The target is a DUF5634 family protein from Bacillaceae, or possibly one domain of it. Its binding site combines a stretch of strands with neighboring loops, where acidic side chains sit among hydrophobic ones.

Target sequence: MDKQVEINPYYQYKRSTIKENDMDYLSREAILNEMNESLRPIMEKYNVNDIGIFEEQGEGNHYYIGYTIRKDDEVFMTHTPYVINDEGLLRPEKQEWVIETAEGDLRGFSSLEEVFEEMDKGLEH

Starting antibody Fv: VH: QVQLQQPGAELVKPGASVKLSCKASGYDFTRYQIHWVKQRPGRGLEWIGRIAVRSDYIAYNEKFKSKATLQVDKPSSTAYMQLSSLTSEDSAVYYCARTPLSFSSGDLYWGQGTTLTVSS VL: QAVVTQESALTTSPGETVTLTCRSSTGASLRFYSVNWVQEKPDHLFTGLIGGTSKRVPGVPARFSGSLIGDKAALTITGGQTEDEAIYFCALWNVRGQVFGGGTKLTVL

Folding the sequences together gives this model.
Amino acid sequence: MDKQVEINPYYQYKRSTIKENDMDYLSREAILNEMNESLRPIMEKYNVNDIGIFEEQGEGNHYYIGYTIRKDDEVFMTHTPYVINDEGLLRPEKQEWVIETAEGDLRGFSSLEEVFEEMDKGLEH
Amino acid sequence: QVQLQQPGAELVKPGASVKLSCKASGYDFTRYQIHWVKQRPGRGLEWIGRIAVRSDYIAYNEKFKSKATLQVDKPSSTAYMQLSSLTSEDSAVYYCARTPLSFSSGDLYWGQGTTLTVSS
Amino acid sequence: QAVVTQESALTTSPGETVTLTCRSSTGASLRFYSVNWVQEKPDHLFTGLIGGTSKRVPGVPARFSGSLIGDKAALTITGGQTEDEAIYFCALWNVRGQVFGGGTKLTVL
């Protein structure tokens, strides 16, 4: 039920507006502020030891924003892929969370709840 | 007892390629990953990349992405690193090292290294 | 590029406690890395000491311990021995890769 703990900032914003183009571009600051506000709720809901936000400029106009999470002595990275324009504004390239693992990226998670469900499977073995 | 066996030395000409080997024994090769590390005198240690043996998934240090190619041969429990277009800057000692897939654990076992000399 | 900084050299005496440090110049917190400590002795002999920031590798003497102190990782040698004279590297490791420090030469006099 707690949608704000699991939200992608762009997903929340998009529900309040309708535009002609595929998706609106958002400022980097707006995305990071929303993600910062979610840190404590995520820690509490999923019993996380540490959580931080990371950013990475990819090749071309690809940009990645996500969380680095420490839970039960494991550290996980999960991100949403963005595209960045010449003004430094961002839109999601895909509405997903991607889990970065030692054996490759797992894609297509629609919420942090799905991410944590997947991570919990690995922790039991 | 876990062992990673590497040849002691390789001598190659500039412009050539070389394939360095790392033979694992004493454990289930497929449950771990193999890292490759470069050491030059006065330059410290540089991480080249790693390969998760079961999945063949590879992560490279961007600096080495066009220089190094990692692979494994599961039946022989051997990891390989090919270095291409060799120059004198590639002369170094190259180590393989094994870690678990969990990155909250450290490097536990190192090979003894292969000294590569690129000489014209 | 990320830079991992270590003291270039430290000197201690047998029986003394010495602490080696490791710091990242990136914006990333060390809480989000596994910090590894490895010892190099002559003829390129590398031995893992600490993994997972604080977990002693089996067989490593109890005088070696690892910790986080603020924005630094620390390797503490409690009651150093003459055989502890070596070069010590830290490495920051996560799913994306690994970055080594420049190494600390420890001299035991």
């Amino acid at each position: 039920m707690d949608k704000q703990v699991e939200i992608n900032p762009y997903y929340q914003y998009k529900r309040s507006t309708i535009k002609e183009n595929d998706m609106d571009y958002l400022s980097r600051e707006a995305i990071l502020n929303e993600m910062n506000e979610s840190l404590r709720p995520i820690m509490e809901k999923y019993n996380v030891n540490d959580i931080g936000i990371f950013e990475e400029q990819g090749e071309g106009n690809h940009y990645y924003i996500g969380y680095t999470i420490r839970k039960d002595d494991e550290v996980f990275m999960t991100h949403t892929p963005y595209v960045i324009n010449d003004e430094g504004l961002l839109r999601p390239e895909k509405q997903e969370w991607v889990i970065e693992t030692a054996e490759g990226d797992l894609r297509g998670f629609s919420s942090l709840e799905e991410v944590f469900e997947e991570m919990d499977k690995g922790l039991e073995h | 007892q876990v062992q990673l066996q590497q040849p002691g030395a390789e001598l190659v000409k500039p412009g050539a390629s070389v394939k360095l080997s790392c033979k694992a024994s004493g454990y289930d090769f497929t449950r771990y990953q193999i890292h490759w590390v470069k050491q030059r005198p006065g330059r410290g240690l540089e991480w080249i990349g790693r390969i998760a043996v079961r999945s063949d998934y590879i992560a490279y240090n961007e600096k080495f992405k066009s220089k190094a190619t990692l692979q494994v041969d599961k039946p022989s429990s051997t990891a390989y690193m090919q270095l291409s277009s060799l120059t004198s800057e590639d002369s170094a000692v190259y180590y393989c090292a094994r870690t678990p897939l969990s990155f909250s654990s450290g490097d536990l076992y190192w090979g003894q290294g292969t000294t590569l000399t690129v000489s014209s | 590029q990320a830079v991992v900084t270590q003291e270039s050299a430290l000197t201690t005496s047998p029986g003394e406690t010495v602490t080696l440090t490791c710091r990242s110049s990136t914006g990333a917190s060390l809480r989000f890395y596994s910090v590894n400590w490895v010892q190099e002795k002559p003829d390129h002999l590398f031995t893992g000491l600490i993994g997972g920031t604080s977990k002693r590798v089996p067989g490593v003497p109890a005088r070696f311990s690892g910790s986080l102190i603020g924005d630094k990782a620390a390797l503490t040698i409690t009651g150093g021995q003459t055989e502890d004279e070596a070069i010590y590297f830290c490495a920051l490791w996560n799913v994306r890769g690994q970055v080594f420090g420049g190494g600390t030469k420890l001299t035991v006099l």

Residues are numbered sequentially along each chain, without an antibody numbering scheme. Nothing here was measured: every structure and outcome is a prediction.

The first candidate paired heavy-chain S104G with light-chain R96D. The serine, in CDR-H3, had touched target D73 and hydrogen-bonded to E74. The arginine, in CDR-L3, had formed salt bridges with target E56 and E100 and rested on M77. Judged against the starting design, the pair greatly diminished predicted binding, and no reliable pose emerged. An aspartate facing two glutamates was probably repelled, though the glycine may also have contributed.

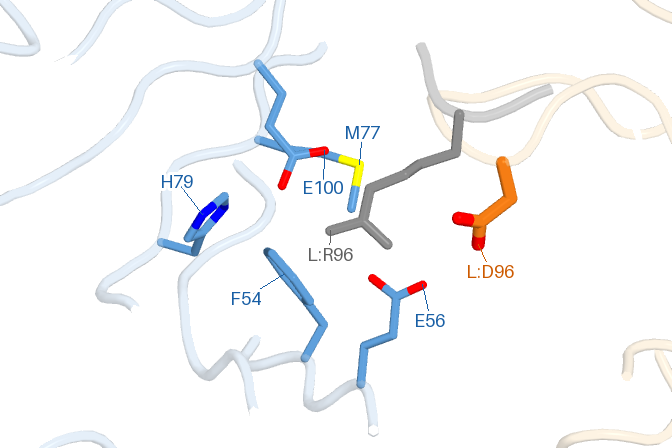
Light-chain R96D overlaid on the earlier pose near target E56, M77 and E100, with the old side chain gray, the new one orange and target residues blue. The close-ups each come from a single predicted structure, whose polar contacts are dashed; some don't hold up in repeat predictions, and the text doesn't count them.

Next came heavy-chain Y57I, replacing a CDR-H2 tyrosine that lay across target A102, E103 and G104. With this mutation, the modelled complex weakened. Isoleucine touched E103 and G104 but missed A102, suggesting that it covered this loop less well.

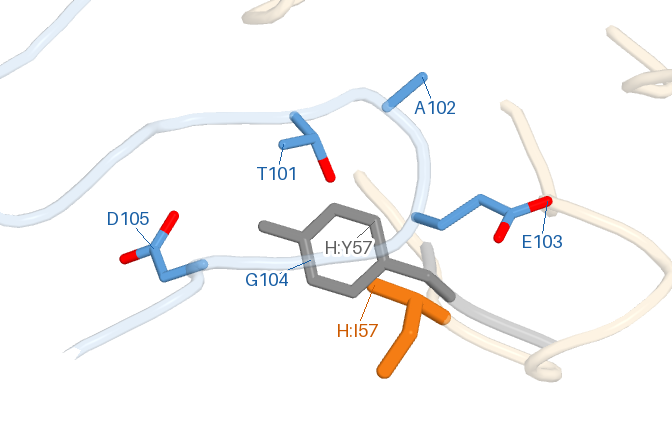
Heavy-chain Y57I beside target A102, E103 and G104.

Heavy-chain F103L, at a CDR-H3 contact with target V75, was combined with light-chain R96V, at the arginine bridging target E56 and E100. Of the two designs, the starting one was by far the better predicted binder. The candidate could not be placed confidently, plausibly because valine cannot form those salt bridges, although neither mutation was isolated.

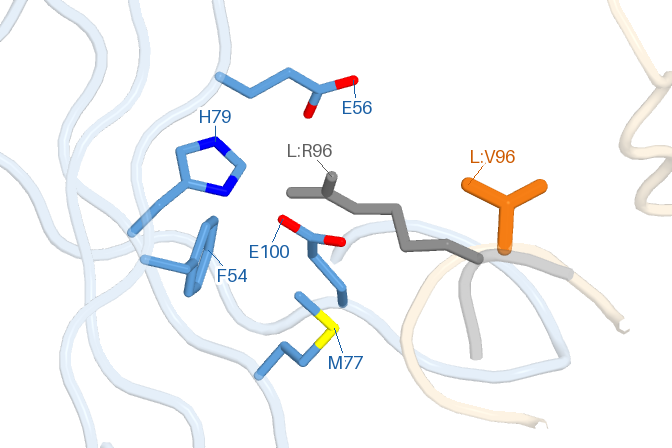
Light-chain R96V overlaid on the earlier pose near target E56, M77 and E100.

Heavy-chain F103V changed only the phenylalanine resting on target V75. Compared with the start, predicted binding came out about equal. Valine kept that contact. Elsewhere, light-chain R96 reached target F54, and heavy-chain R50 lost its hydrogen bond to target A102. The ring seemed dispensable, casting more suspicion on R96V in the previous candidate.

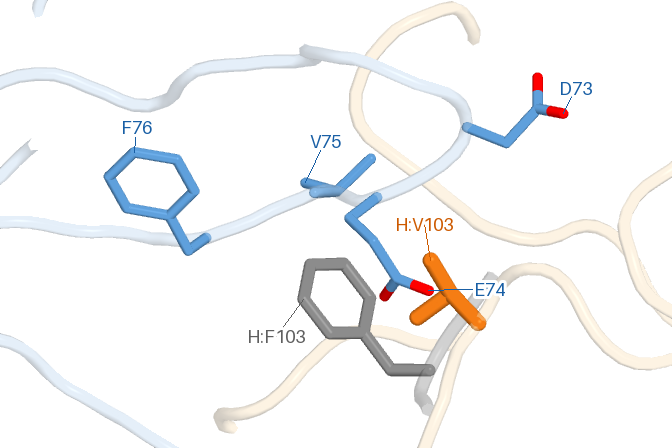
Heavy-chain F103V beside target E74 and V75.

Light-chain F32L and Y33F altered neighbors in CDR-L1. F32 had covered target D50, I51, G52 and T68, while Y33 had no steady contact. Relative to the start, the pair seemed to favor complex formation in the model, and it became the best design so far. Leucine kept those contacts except G52, F33 grazed target V75, and light-chain R96 met target F54. Leucine may have fitted the strand surface better, but the credit belonged to the pair.

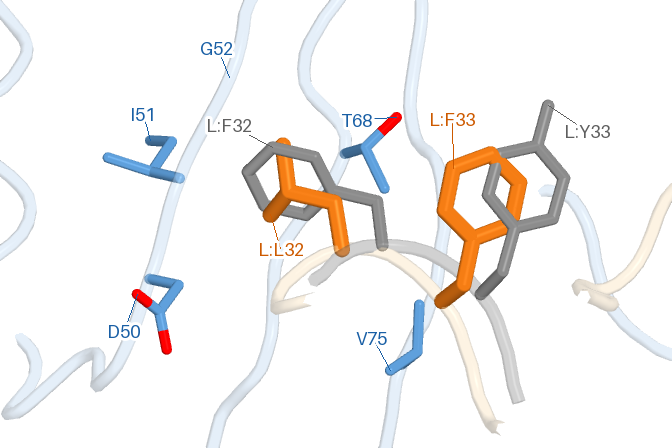
Light-chain F32L and Y33F with target D50, I51, T68 and V75.

On that new background, light-chain L32Q replaced the leucine lying against target D50, I51 and T68. With it, the antibody was predicted to bind far less tightly. Glutamine kept T68 and hydrogen-bonded to the I51 backbone, but lost the packing against D50 and I51. A polar bond apparently could not repay the loss of hydrophobic cover.

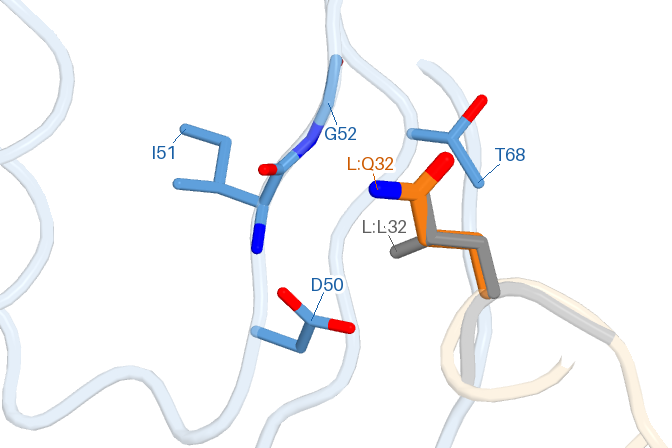
Light-chain L32Q with target D50, I51 and T68.

Light-chain R31Y and N94Y followed. R31 had touched target D50 and bonded through its backbone to R70, while N94, in CDR-L3, only brushed target M77. Judged against the best design so far, the pair sharply diminished computed binding. Y31 preserved the arginine's contacts, Y94 made no steady contact, and light-chain R96 lost target F54. A bulky residue at 94 may have disturbed the loop carrying R96.

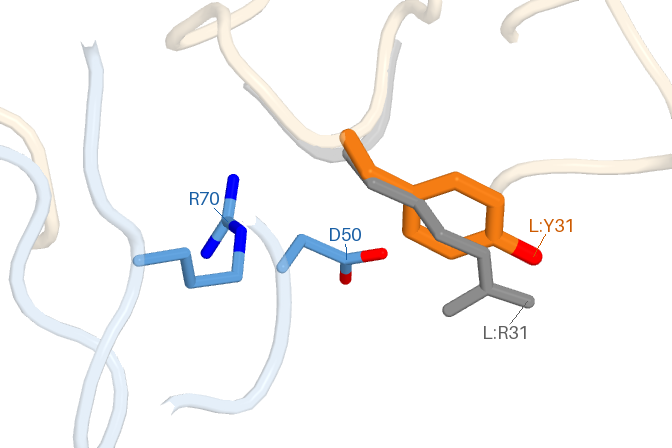
Light-chain R31Y beside target D50 and R70.

Heavy-chain R54K swapped a CDR-H2 arginine that formed a salt bridge with target E103. After this mutation, the modelled complex held about as well as before. Lysine made no lasting contact, but heavy-chain S55 gained a hydrogen bond to E103, perhaps compensating. The arginine was retained.

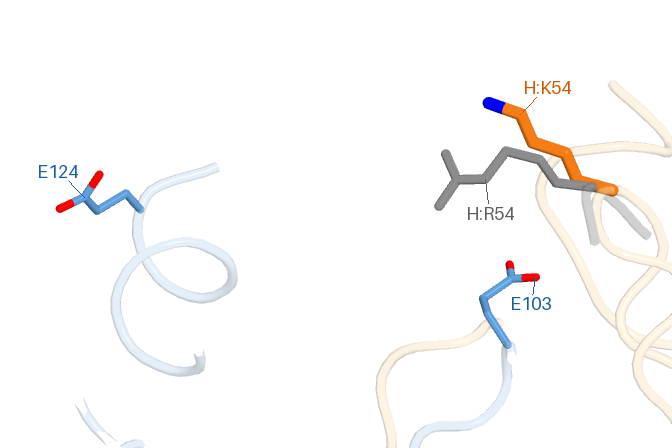
Heavy-chain R54K with target E103 and E124.

Light-chain N94I and R96K changed both the asparagine brushing target M77 and the arginine engaging target F54, M77, E56 and E100. Of the two designs, the best so far was much the stronger predicted binder. The candidate had no dependable pose. Lysine keeps the charge but may lack the reach and flat, branched tip needed to engage both glutamates. Isoleucine at 94 could also have been responsible.

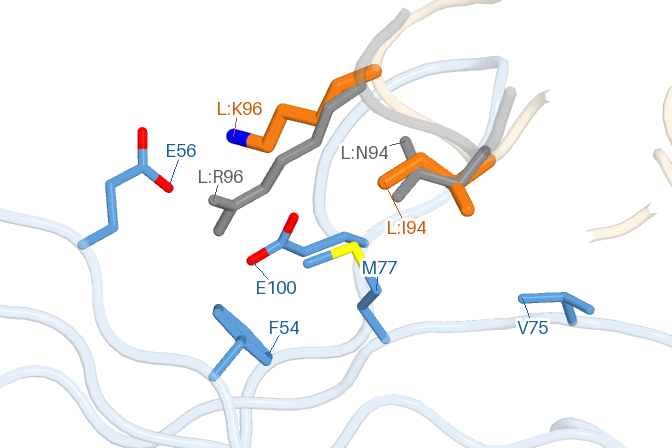
Light-chain N94I and R96K with target F54, E56, M77 and E100.

Heavy-chain R31Q, at a CDR-H1 position without steady contact, came with another try of light-chain R31Y, at the contact with target D50 and R70. Predicted binding came out level with the best design so far, and neither was kept. Q31 stayed unengaged, and Y31 again preserved the contacts. This pointed to light-chain N94Y as the likelier cause of the earlier drop.

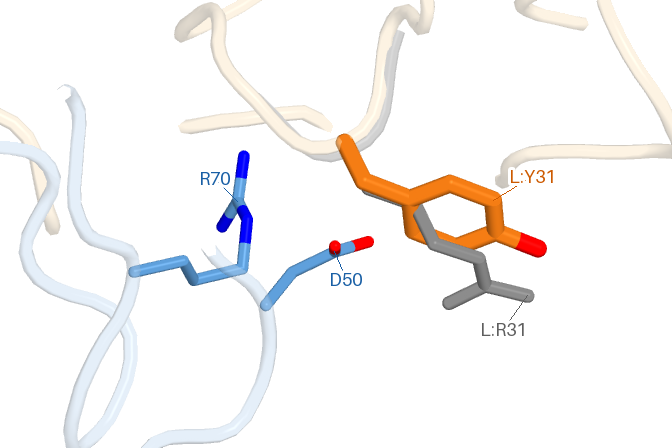
Light-chain R31Y with target D50 and R70.

Heavy-chain S104A removed the hydroxyl from a serine that touched target D73 and hydrogen-bonded to E74. Relative to the best design so far, it was predicted to favor complex formation, and it was carried forward. Alanine still touched D73 and bonded to E74 through its backbone. The hydroxyl may therefore have been unnecessary, and costly to strip of water.

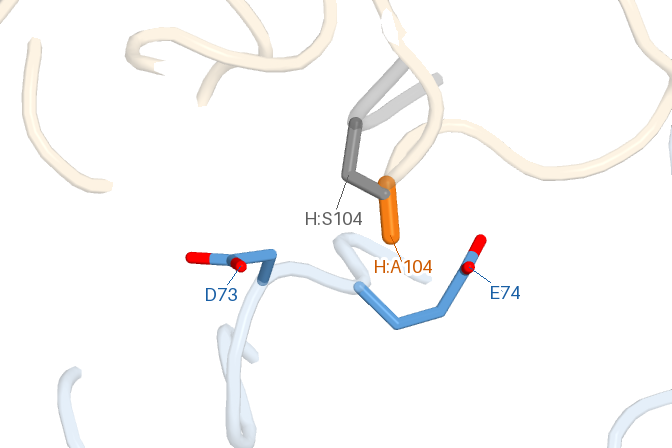
Heavy-chain S104A beside target D73 and E74.

Heavy-chain F103Y was then paired with light-chain R31K. The phenylalanine had leaned on target E74 and made a backbone hydrogen bond to it, while the arginine had a salt bridge to target D50 and a backbone bond to R70. With both mutations, the antibody appeared to bind less tightly in the model. The backbone bonds survived, but the E74 packing and D50 salt bridge disappeared. Either loss could have mattered.

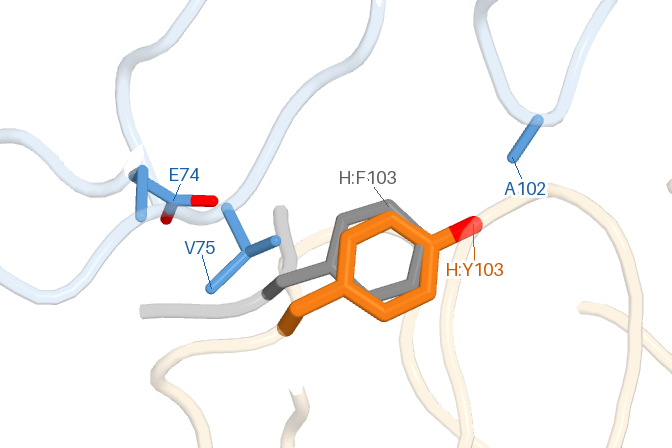
Heavy-chain F103Y near target E74, V75 and A102.

Heavy-chain S55T and Y57N returned to CDR-H2, where the serine touched target E103 and the tyrosine now touched E103 and G104. Owing to the pair, the modelled complex strengthened, giving a new best design so far. Threonine hydrogen-bonded to the E103 backbone, and asparagine bonded to the A102 backbone while contacting A102 through G104. Small polar side chains seemed to suit this loop's accessible backbone, offering bonds that the earlier isoleucine's side chain could not.

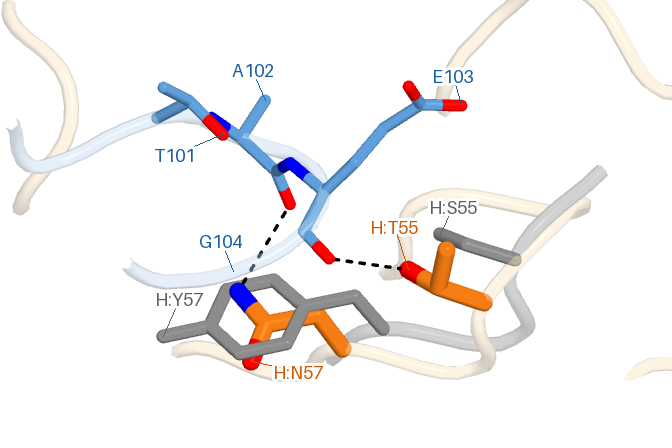
Heavy-chain S55T and Y57N beside target A102, E103 and G104.

Heavy-chain F103S replaced a residue that rested on target V75 and bonded through its backbone to E74. Of the two designs, neither was the clearly better predicted binder, so phenylalanine stayed. Serine kept the backbone bond and added hydrogen bonds to E74 and the V75 backbone, which probably offset the lost packing.

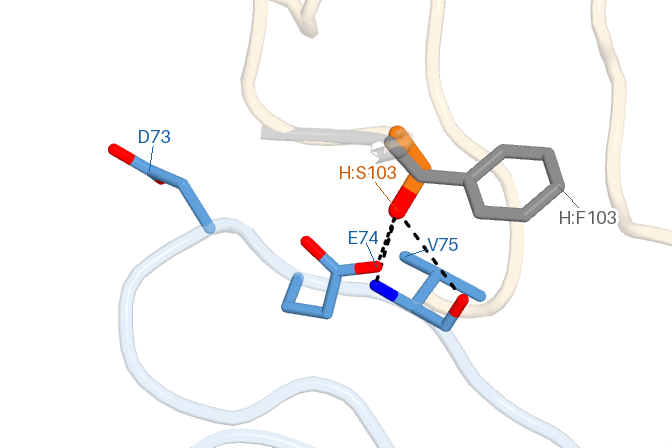
Heavy-chain F103S with target D73, E74 and V75.

Heavy-chain R31K changed an arginine that only skimmed target H125. Against the best design so far, computed binding came out about the same, and the mutation was not kept. Lysine made no steady contact, consistent with a position at the edge of the interface.

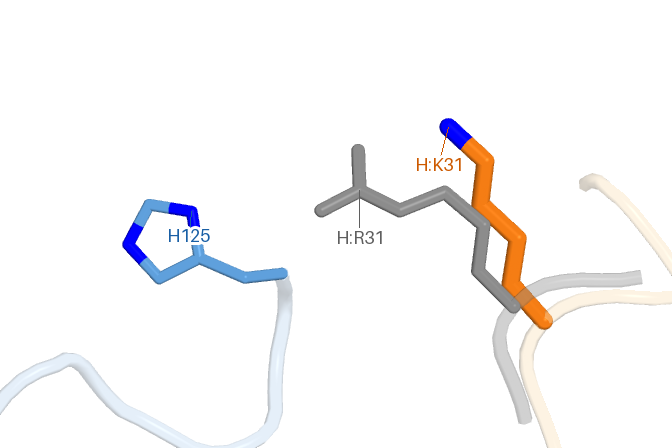
Heavy-chain R31K near target H125.

The best design overall carried light-chain F32L and Y33F with heavy-chain S55T, Y57N and S104A. It was predicted to bind far better than the start, with a confidently modelled interface.

Final design: VH: QVQLQQPGAELVKPGASVKLSCKASGYDFTRYQIHWVKQRPGRGLEWIGRIAVRTDNIAYNEKFKSKATLQVDKPSSTAYMQLSSLTSEDSAVYYCARTPLSFASGDLYWGQGTTLTVSS VL: QAVVTQESALTTSPGETVTLTCRSSTGASLRLFSVNWVQEKPDHLFTGLIGGTSKRVPGVPARFSGSLIGDKAALTITGGQTEDEAIYFCALWNVRGQVFGGGTKLTVL

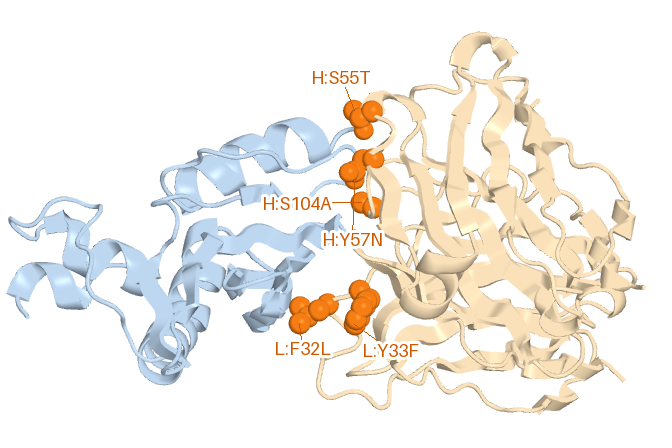
The final complex, with the target pale blue, the antibody pale orange and side chains that differ from the start shown as orange spheres.

On the target's strands, the predictions favored hydrophobic cover flanked by positive charge. That meant light-chain leucine at 32 against target D50, I51 and T68, with phenylalanine beside it at 33. It also meant light-chain arginine at 96 between target E56 and E100, although that residue was never mutated alone.

On the target's loops, they favored compact side chains: heavy-chain threonine at 55 and asparagine at 57 to bond with the backbone of target E103 and A102, and heavy-chain alanine at 104 against target D73 and E74. Heavy-chain positions 31, 54 and 103 allowed some variation.

The predictions argued against glutamine at light-chain 32, isoleucine at heavy-chain 57, and heavy-chain F103Y combined with light-chain R31K. Above all, they favored leaving light-chain N94 and R96 alone, since every candidate that changed either was predicted to bind far worse.